Student: The target is an ABM domain-containing protein from Actinomycetes.

Target sequence: MIAEHVDLTLRPGAGDELAEAFTEIRDLLLSAQGCLDASLSRSVDHDDTYLLRAVWDRLEDHTDVFATSDAGARVRELIQPLCADVPRVVHYEV

Starting antibody Fv, with VH and VL each numbered sequentially: VH: EVQLVQSGAEVKKPGESLKISCKGSGYKFLFSWIGWVRQMPGKGLEWMGIIEVYFNVIRYSPSFQGQVTISADKSITTAYLQWSSLKASDTAMYYCARSGPEGGGYAFDLWGQGTLVTVSS VL: DIVMTQTPLSSPVTLGQPASISCRSSQSLVDSNGDNDLSWLQQRPGQPPRLLIYEASNRFSGVPDRFSGSGAGTDFTLKISRVEAEDVGVYYCMQNLRSPWTFGGGTKVEIK

This is the structural model for those sequences.
Amino acid sequence: MIAEHVDLTLRPGAGDELAEAFTEIRDLLLSAQGCLDASLSRSVDHDDTYLLRAVWDRLEDHTDVFATSDAGARVRELIQPLCADVPRVVHYEV
Amino acid sequence: EVQLVQSGAEVKKPGESLKISCKGSGYKFLFSWIGWVRQMPGKGLEWMGIIEVYFNVIRYSPSFQGQVTISADKSITTAYLQWSSLKASDTAMYYCARSGPEGGGYAFDLWGQGTLVTVSS
Amino acid sequence: DIVMTQTPLSSPVTLGQPASISCRSSQSLVDSNGDNDLSWLQQRPGQPPRLLIYEASNRFSGVPDRFSGSGAGTDFTLKISRVEAEDVGVYYCMQNLRSPWTFGGGTKVEIK
């Protein structure tokens, strides 16, 4: 199993927009082949900072399949305009 | 082999357009960042901007905002730096550099060989 | 923007002697993980830059142990314990905490 971590630094006030968009983002992720979990967390240490976390059966389910799908494109479309800085995408074994 | 390979040297006239390239190979291009760095003749390094490829999020230095366009084509693992109208003051060496979590703490841990751009009338 | 101030501008050194380069940032470079987002780059004559030190003190793979980094917060140092002929070049500090990323002005190390 692989945990995808997306660290997001958002424009001031965009956190409510992300939370609202997360209803759709979660549905898209959980409907994807190999996606086992999806969550959104707000940082307590840094303003306007969020963690989008997804758990995948295999790395390739995220990096090769979801990343090139219409669902993946929609998730990126929802997140991109909210960003104040470049997102950090990393993967961990779990 | 993990590398960044840039397009060749360019000799241009003021007012011409230009698009130079930086191709990454041997690593996961999609989940890394590509930064562009200018070095004017005899001068130091200047951060021009950076692209996070997966989300297509781009940030520019204020000095370069509106002066250049940074982009990437993930299908061919290539980043680009583009001018719509070159000036003589754009004469410089241009480097691309990779950032990411792979052993460098998001420092620029891999550099292209550089693309020399000469703009003269 | 985080301003990076590097001293000295030039460091002529006798072969085999130490060199020390200072970098000061206008703001703390400590990130959310407690790491200092400060790196040191070397640019040999006619070559692209290369990474020496990341996170203030971590030596990058393949970098000789005569290079060491230290410091925290706003005050950082690169040391070369015994300068060799191949160490000639320009050294830059750089912060990667916050866009726009910024470089120090560079320090030219040369053999006198």

Tutor: The structures and binding effects are all predictions, not measurements, and may be mistaken.

Student: Is the variant with VH proline 101 to isoleucine, in CDR-H3, predicted to bind the target more strongly?

Tutor: No, its predicted binding is comparable. Both side chains rest against target Val90, so one nonpolar contact seems to substitute for another. Proline stays.

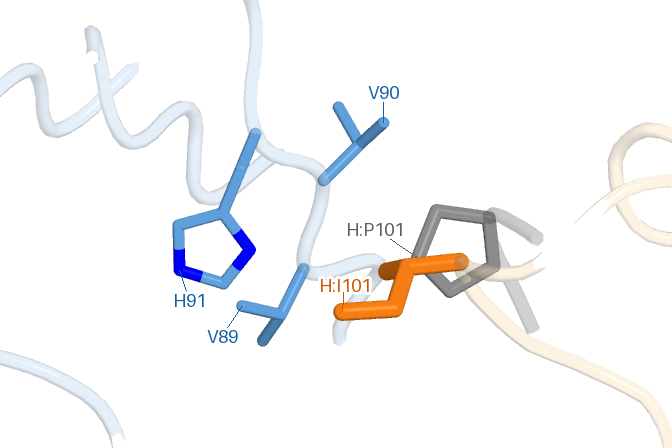
VH proline 101 to isoleucine near target Val89, Val90 and His91, with the old side chain gray, the new one orange and target residues blue. These views use one predicted model apiece and draw its polar contacts as dashes; the text follows the consensus of the predictions, so the two can differ.

Student: Suppose VH asparagine 56 to leucine were present in CDR-H2. Would this become a poorer binder?

Tutor: Yes, a poorer one is predicted, so asparagine stays. Either residue hydrogen-bonds to target Gln80 through its own backbone, and the contacts don't explain the difference.

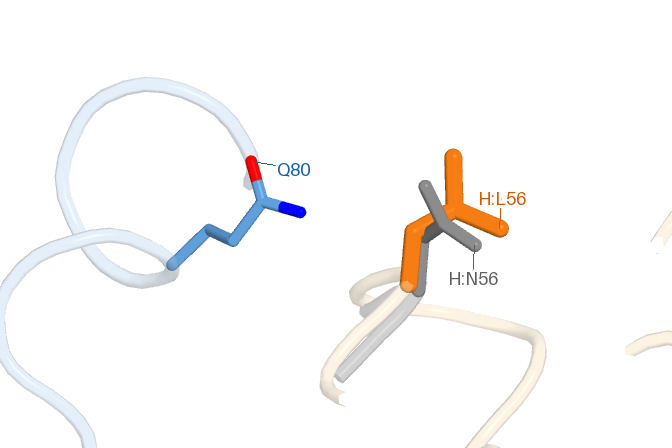
VH asparagine 56 to leucine beside target Gln80.

Student: Would VH tyrosine 54 to phenylalanine, in the same loop, make binding weaker or stronger?

Tutor: Much weaker, the prediction says. Tyrosine hydrogen-bonds to target His62 and, through its backbone, to target Arg76. Phenylalanine still lies against target Ala67 and Arg76 but makes neither bond, and VH Phe31 and Phe55 lose touch with target Val89. The hydroxyl probably helps seat this whole region, so tyrosine is kept.

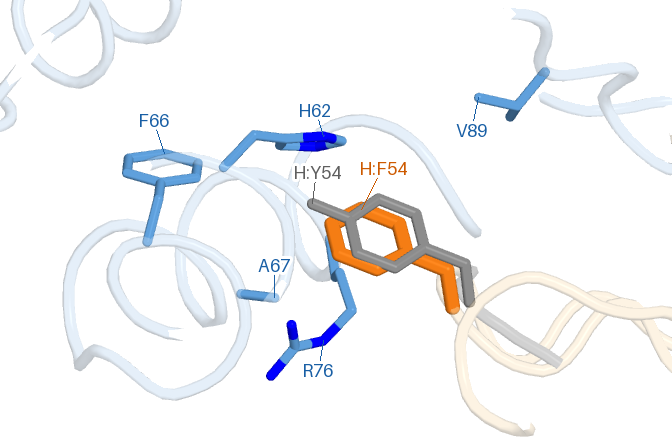
VH tyrosine 54 to phenylalanine among target His62, Ala67, Arg76 and Val89.

Student: Is VH tyrosine 106 to tryptophan, in CDR-H3, predicted to strengthen binding?

Tutor: Yes, the modelled binding is stronger. Tyrosine leans on target Arg88, while the larger indole also reaches target Val90. Elsewhere, VH Pro101 gives up its contact with that valine, and VH Tyr54 gains a hydrogen bond to target Arg76. Broader coverage of the target strand plausibly accounts for the gain. This becomes the best design so far.

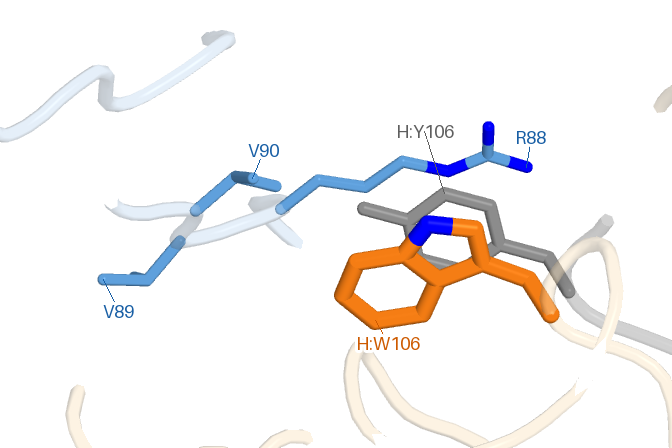
VH tyrosine 106 to tryptophan alongside target Arg88, Val89 and Val90.

Student: Suppose we add VH phenylalanine 31 to asparagine, in CDR-H1. Would the binder be poorer?

Tutor: Yes, it is predicted to be far poorer. The ring nestles among target His62, Thr63 and Val89, whereas the small, polar asparagine only grazes target Thr63 and His91. VH Tyr54 also loses its new bond to target Arg76. Gains elsewhere, including a salt bridge from VH Lys28 to target Asp64, apparently cannot replace the ring's packing. Phenylalanine stays.

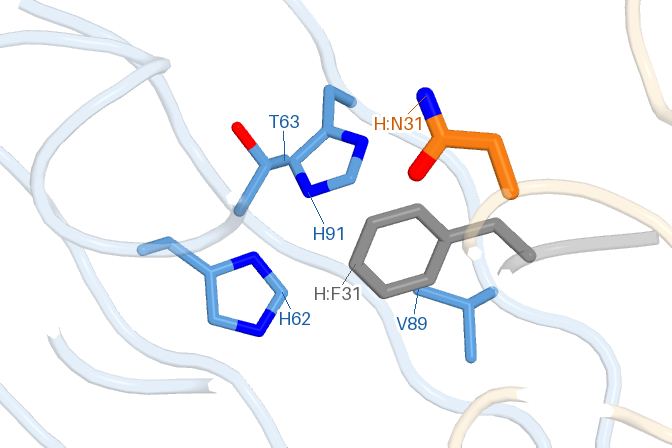
VH phenylalanine 31 to asparagine near target His62, Thr63, Val89 and His91.

Student: Would VH glutamate 52 to glutamine, in CDR-H2, give weaker or stronger binding than the best design so far?

Tutor: Weaker, going by the prediction. Both residues sit against target Val86 and Pro87. The mutation removes a charge while nearly preserving shape, but the contacts don't show why that matters. Glutamate remains.

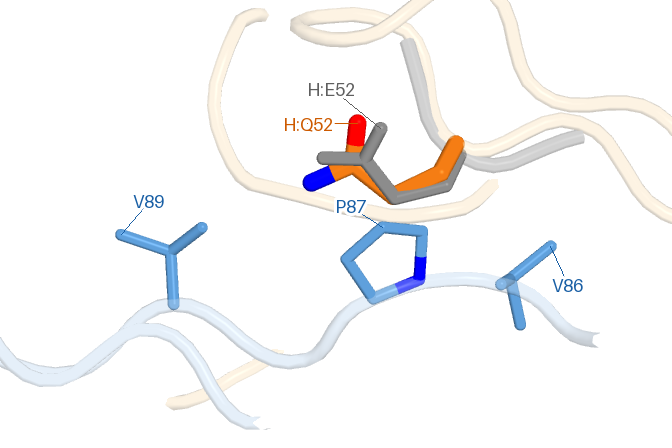
VH glutamate 52 to glutamine beside target Val86, Pro87 and Val89.

Student: Is the variant with VH arginine 59 to serine, also in CDR-H2, expected to bind more strongly?

Tutor: Yes, stronger binding is expected. Arginine lies along target Ala84 and Asp85 and hydrogen-bonds to the backbone of that alanine, while serine merely brushes target Asp85 and Val86. Lost contacts don't explain a gain, though confining a long, charged side chain may cost more than its contacts repay. Serine is carried forward with VH Trp106.

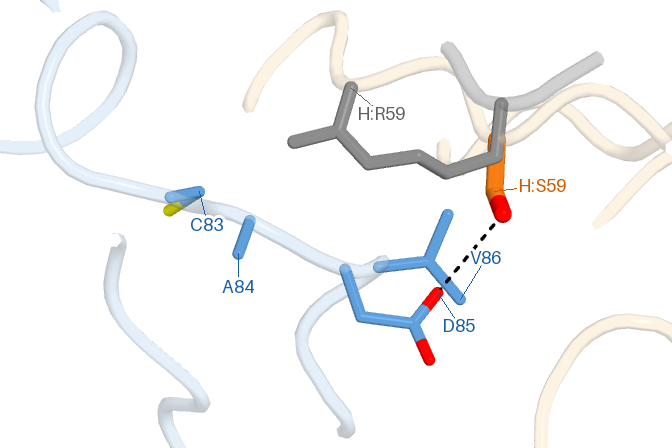
VH arginine 59 to serine near target Ala84, Asp85 and Val86.

Student: Suppose VL asparagine 96 to tyrosine were present in CDR-L3. Would binding suffer?

Tutor: No, it is computed to be about as good as before. Asparagine's backbone hydrogen-bonds to target Arg88, which tyrosine only skims, and the backbone bond from VH Asn56 to target Gln80 also disappears. Neither bond seems decisive here. The mutation is not kept.

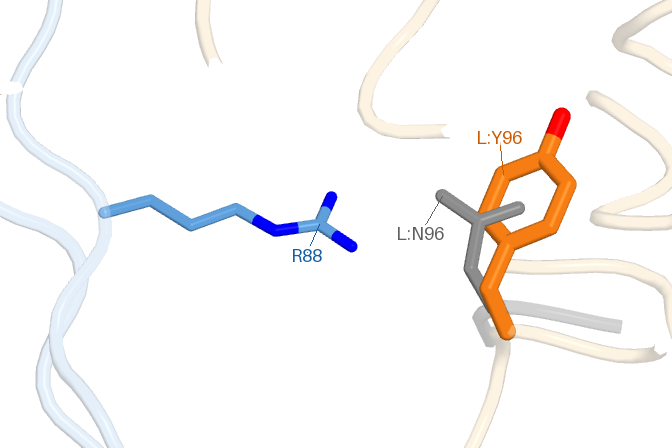
VL asparagine 96 to tyrosine beside target Arg88.

Student: Would VL serine 32 to valine, in CDR-L1, weaken binding or strengthen it?

Tutor: Probably neither, as the predictions are roughly equal. Serine hardly reaches target His46, and valine settles against it. Closer contact with this target loop seems to add little, so serine stays.

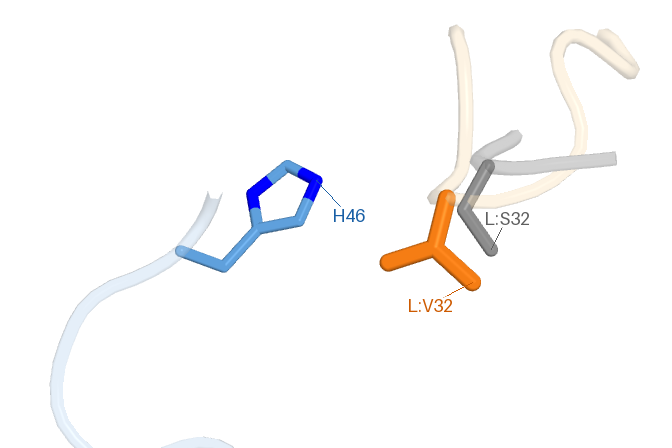
VL serine 32 to valine beside target His46.

Student: Is VL serine 99 to tyrosine, in CDR-L3, predicted to give stronger binding?

Tutor: No, predicted binding is weaker. Serine hydrogen-bonds to target Asp85, and tyrosine trades that bond for packing against target Asp85 and Val86. A salt bridge appears between VH Lys28 and target Asp64 without rescuing the variant. The carboxylate of target Asp85 probably suits a short, well-placed hydroxyl better than a bulky ring. Serine is retained.

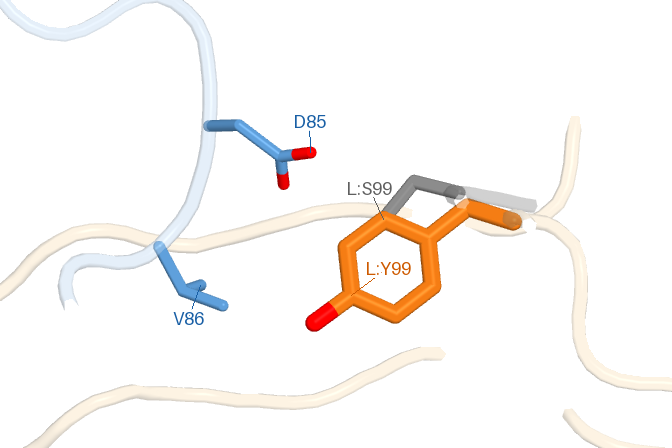
VL serine 99 to tyrosine near target Asp85 and Val86.

Student: Suppose we take VH tryptophan 106 back to tyrosine. Would that make a poorer binder?

Tutor: Yes, a poorer one in the prediction. Tyrosine keeps the contact with target Arg88 but not Val90, and VH Trp33 loses its hydrogen bond to the backbone of target Pro87. This agrees with the earlier trial at this position, now with VH Ser59 present. Tryptophan stays.

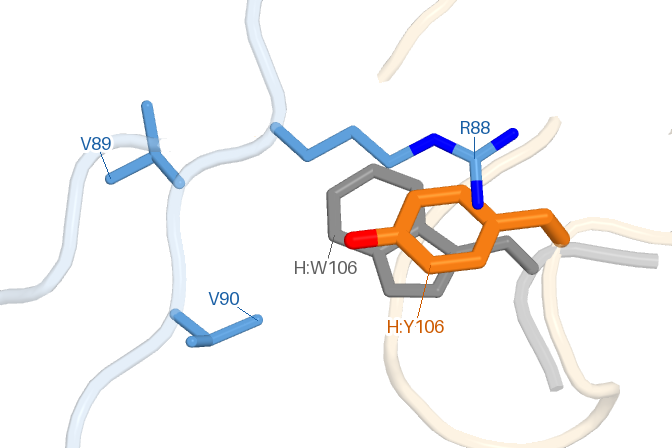
VH tryptophan 106 to tyrosine alongside target Arg88, Val89 and Val90.

Student: Would the variant with VH phenylalanine 55 to tryptophan, in CDR-H2, bind more weakly or more strongly?

Tutor: Far more weakly, as modelled. Phenylalanine occupies a largely nonpolar pocket formed by target Val6, Arg76, Ile79, Pro87 and Val89. Tryptophan reaches target Val75 but loses Val89. VH Phe31 also parts from target Val89, while VH Trp33 picks it up. The bigger ring probably fits awkwardly and disturbs its neighbours, so phenylalanine remains.

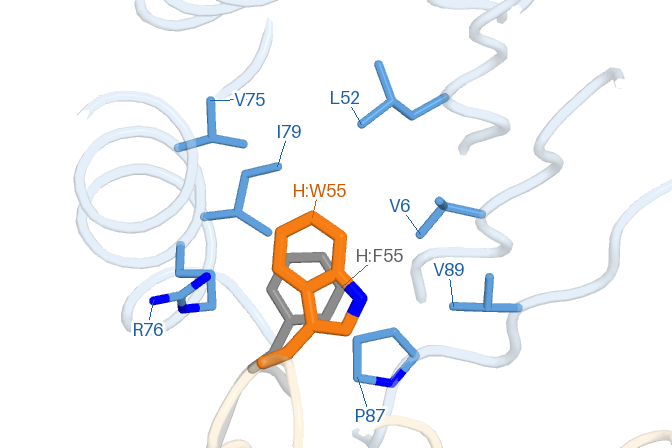
VH phenylalanine 55 to tryptophan among target Val6, Val75, Arg76, Ile79, Pro87 and Val89.

Student: Is VH tryptophan 33 to glutamine, in CDR-H1, expected to strengthen binding?

Tutor: Yes, it appears stronger in the prediction. Glutamine gives up tryptophan's packing against target Pro87 and Arg88, yet still touches target Val86 and hydrogen-bonds to the backbone of target Pro87. VH Trp106 gains contact with target Val89. A slimmer donor may preserve the bond while letting nearby residues settle. Glutamine joins the best design so far.

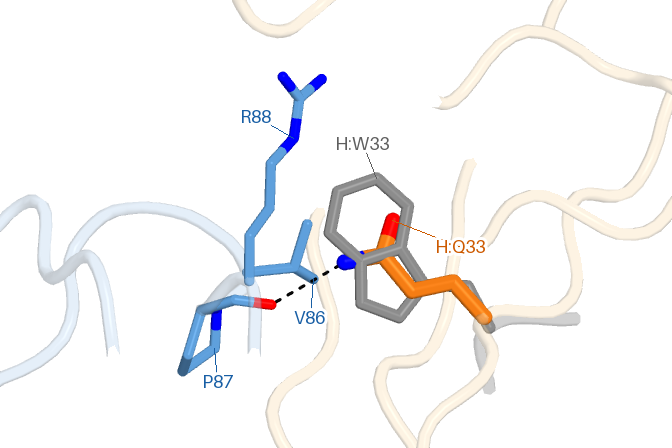
VH tryptophan 33 to glutamine near target Val86, Pro87 and Arg88.

Student: Suppose VL serine 99 to arginine were present. Would the binder become poorer?

Tutor: Yes, poorer binding is predicted. Serine now hydrogen-bonds to target Asp85 through both side chain and backbone. Arginine forms a salt bridge there instead, but brings its positive charge close to target Arg88. The backbone bond from VL Asn96 to that residue disappears, as do the contacts of VH Phe31 with target His91 and VH Trp106 with target Val89. Bulk may be the trouble, as with tyrosine, compounded here by repulsion. Serine stays.

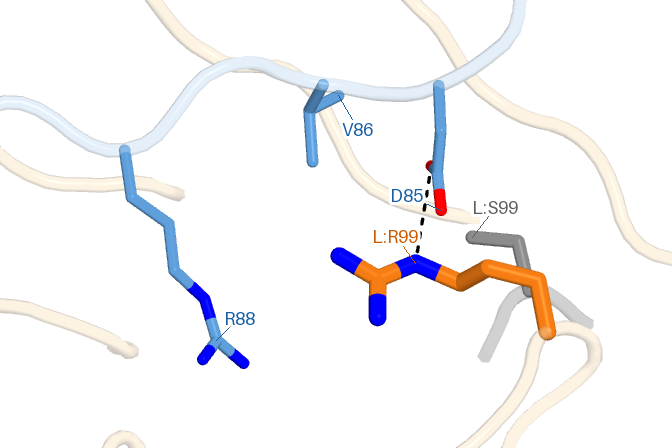
VL serine 99 to arginine near target Asp85, Val86 and Arg88.

Student: Would VH phenylalanine 31 to threonine leave binding weaker or stronger?

Tutor: Most likely weaker, by the prediction. Phenylalanine spans target His62, Thr63, Val89 and His91. Threonine misses the first and makes only glancing contact with the rest, and VH Tyr54 loses a hydrogen bond to target Arg76. Like asparagine, it seems too small to cover this patch, so the ring is kept.

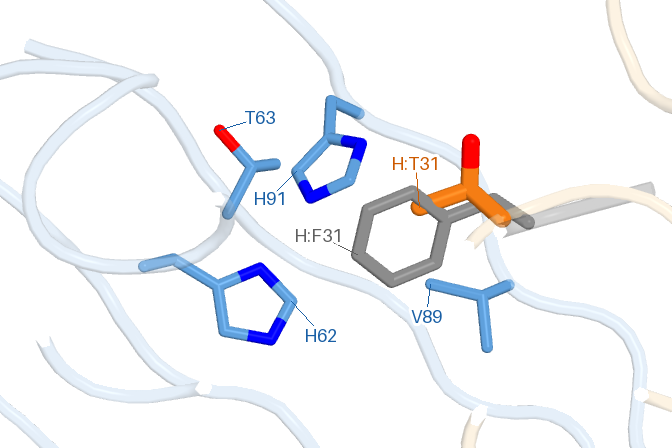
VH phenylalanine 31 to threonine among target His62, Thr63, Val89 and His91.

Student: Is the variant with VH glutamine 33 to tyrosine predicted to bind more strongly?

Tutor: No, it is predicted to bind more weakly. Tyrosine keeps glutamine's contacts, adds packing against target Pro87 and hydrogen-bonds to the backbone of target Val89. However, VH Trp106 loses contact with that valine, and VL Ser99 loses its backbone bond to target Asp85. As with tryptophan, a ring here may gain contacts at its neighbours' expense. Glutamine stays.

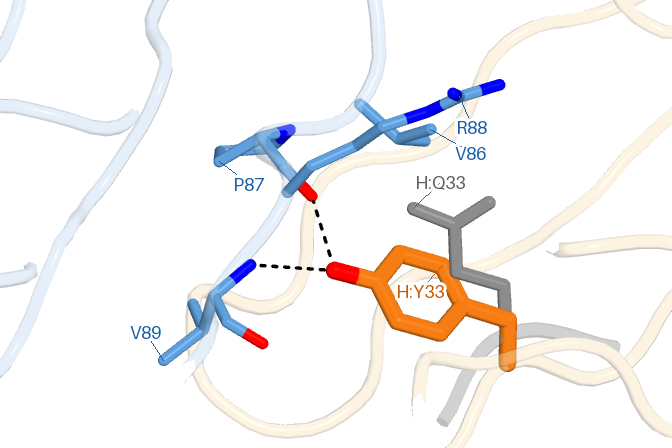
VH glutamine 33 to tyrosine beside target Val86, Pro87, Arg88 and Val89.

Student: Suppose VH isoleucine 50 to leucine were present in CDR-H2. Would this be a poorer binder?

Tutor: No, it is expected to be about as good. Either isomer offers a nonpolar surface to target Val86. VH Lys28 gains a salt bridge to target Asp64 and VH Phe31 loses contact with target His91, with no clear net effect. Isoleucine remains.

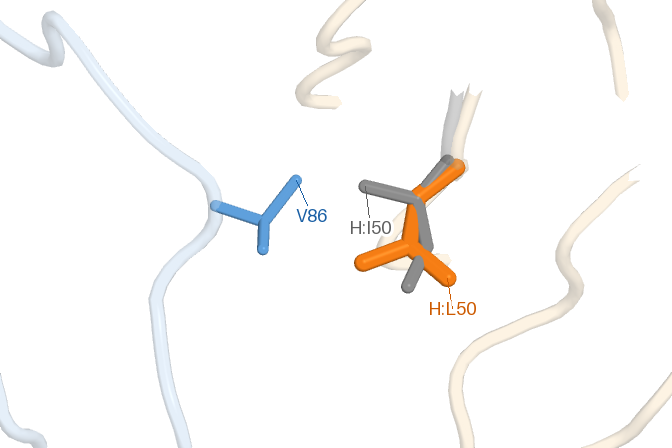
VH isoleucine 50 to leucine beside target Val86.

Student: Which design comes out best overall?

Tutor: The one carrying VH tryptophan 33 to glutamine, VH arginine 59 to serine and VH tyrosine 106 to tryptophan, with VL unchanged. It is predicted to bind far better than the start, and its interface is modelled with confidence.

Its sequence is: VH: EVQLVQSGAEVKKPGESLKISCKGSGYKFLFSQIGWVRQMPGKGLEWMGIIEVYFNVISYSPSFQGQVTISADKSITTAYLQWSSLKASDTAMYYCARSGPEGGGWAFDLWGQGTLVTVSS VL: DIVMTQTPLSSPVTLGQPASISCRSSQSLVDSNGDNDLSWLQQRPGQPPRLLIYEASNRFSGVPDRFSGSGAGTDFTLKISRVEAEDVGVYYCMQNLRSPWTFGGGTKVEIK

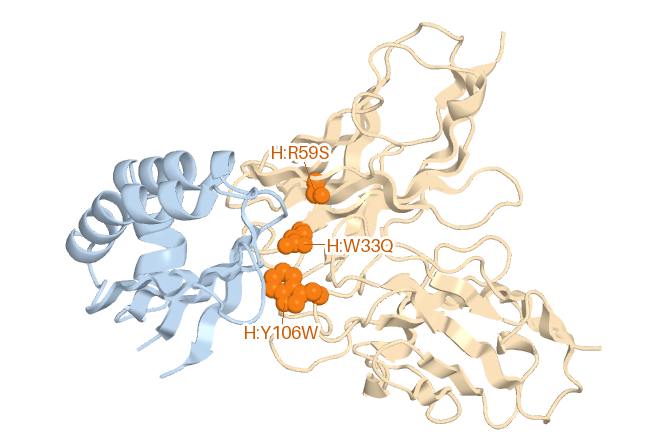
The whole final complex, with the target pale blue, the binder pale orange and the side chains that differ from the start as orange spheres.

Student: So what does this target want from a binder?

Tutor: The predictions favor particular aromatic side chains where the target's helices and strands meet. VH Phe31 covers the patch around target His62 and Val89, VH Tyr54 offers its hydroxyl to target His62, and VH Phe55 fits the pocket by target Val6 and Ile79. VH Trp106 lays a broad ring along the strand at target Arg88 and Val89.

Around target Asp85 to Pro87, they favor slimmer polar residues: VH Gln33 bonding to the backbone of target Pro87, VL Ser99 bonding to target Asp85, and serine over arginine at VH position 59. They also favor keeping VH Glu52 and Asn56, for reasons the contacts leave unclear. VH positions 50 and 101 and VL positions 32 and 96 tolerate the mutations tried.

The predictions argue against shrinking VH Phe31, removing the hydroxyl of VH Tyr54, enlarging VH Phe55, or putting bulky residues at VH position 33 or VL position 99. They favor side chains that fit without disturbing their neighbours, even over those that add a hydrogen bond or salt bridge.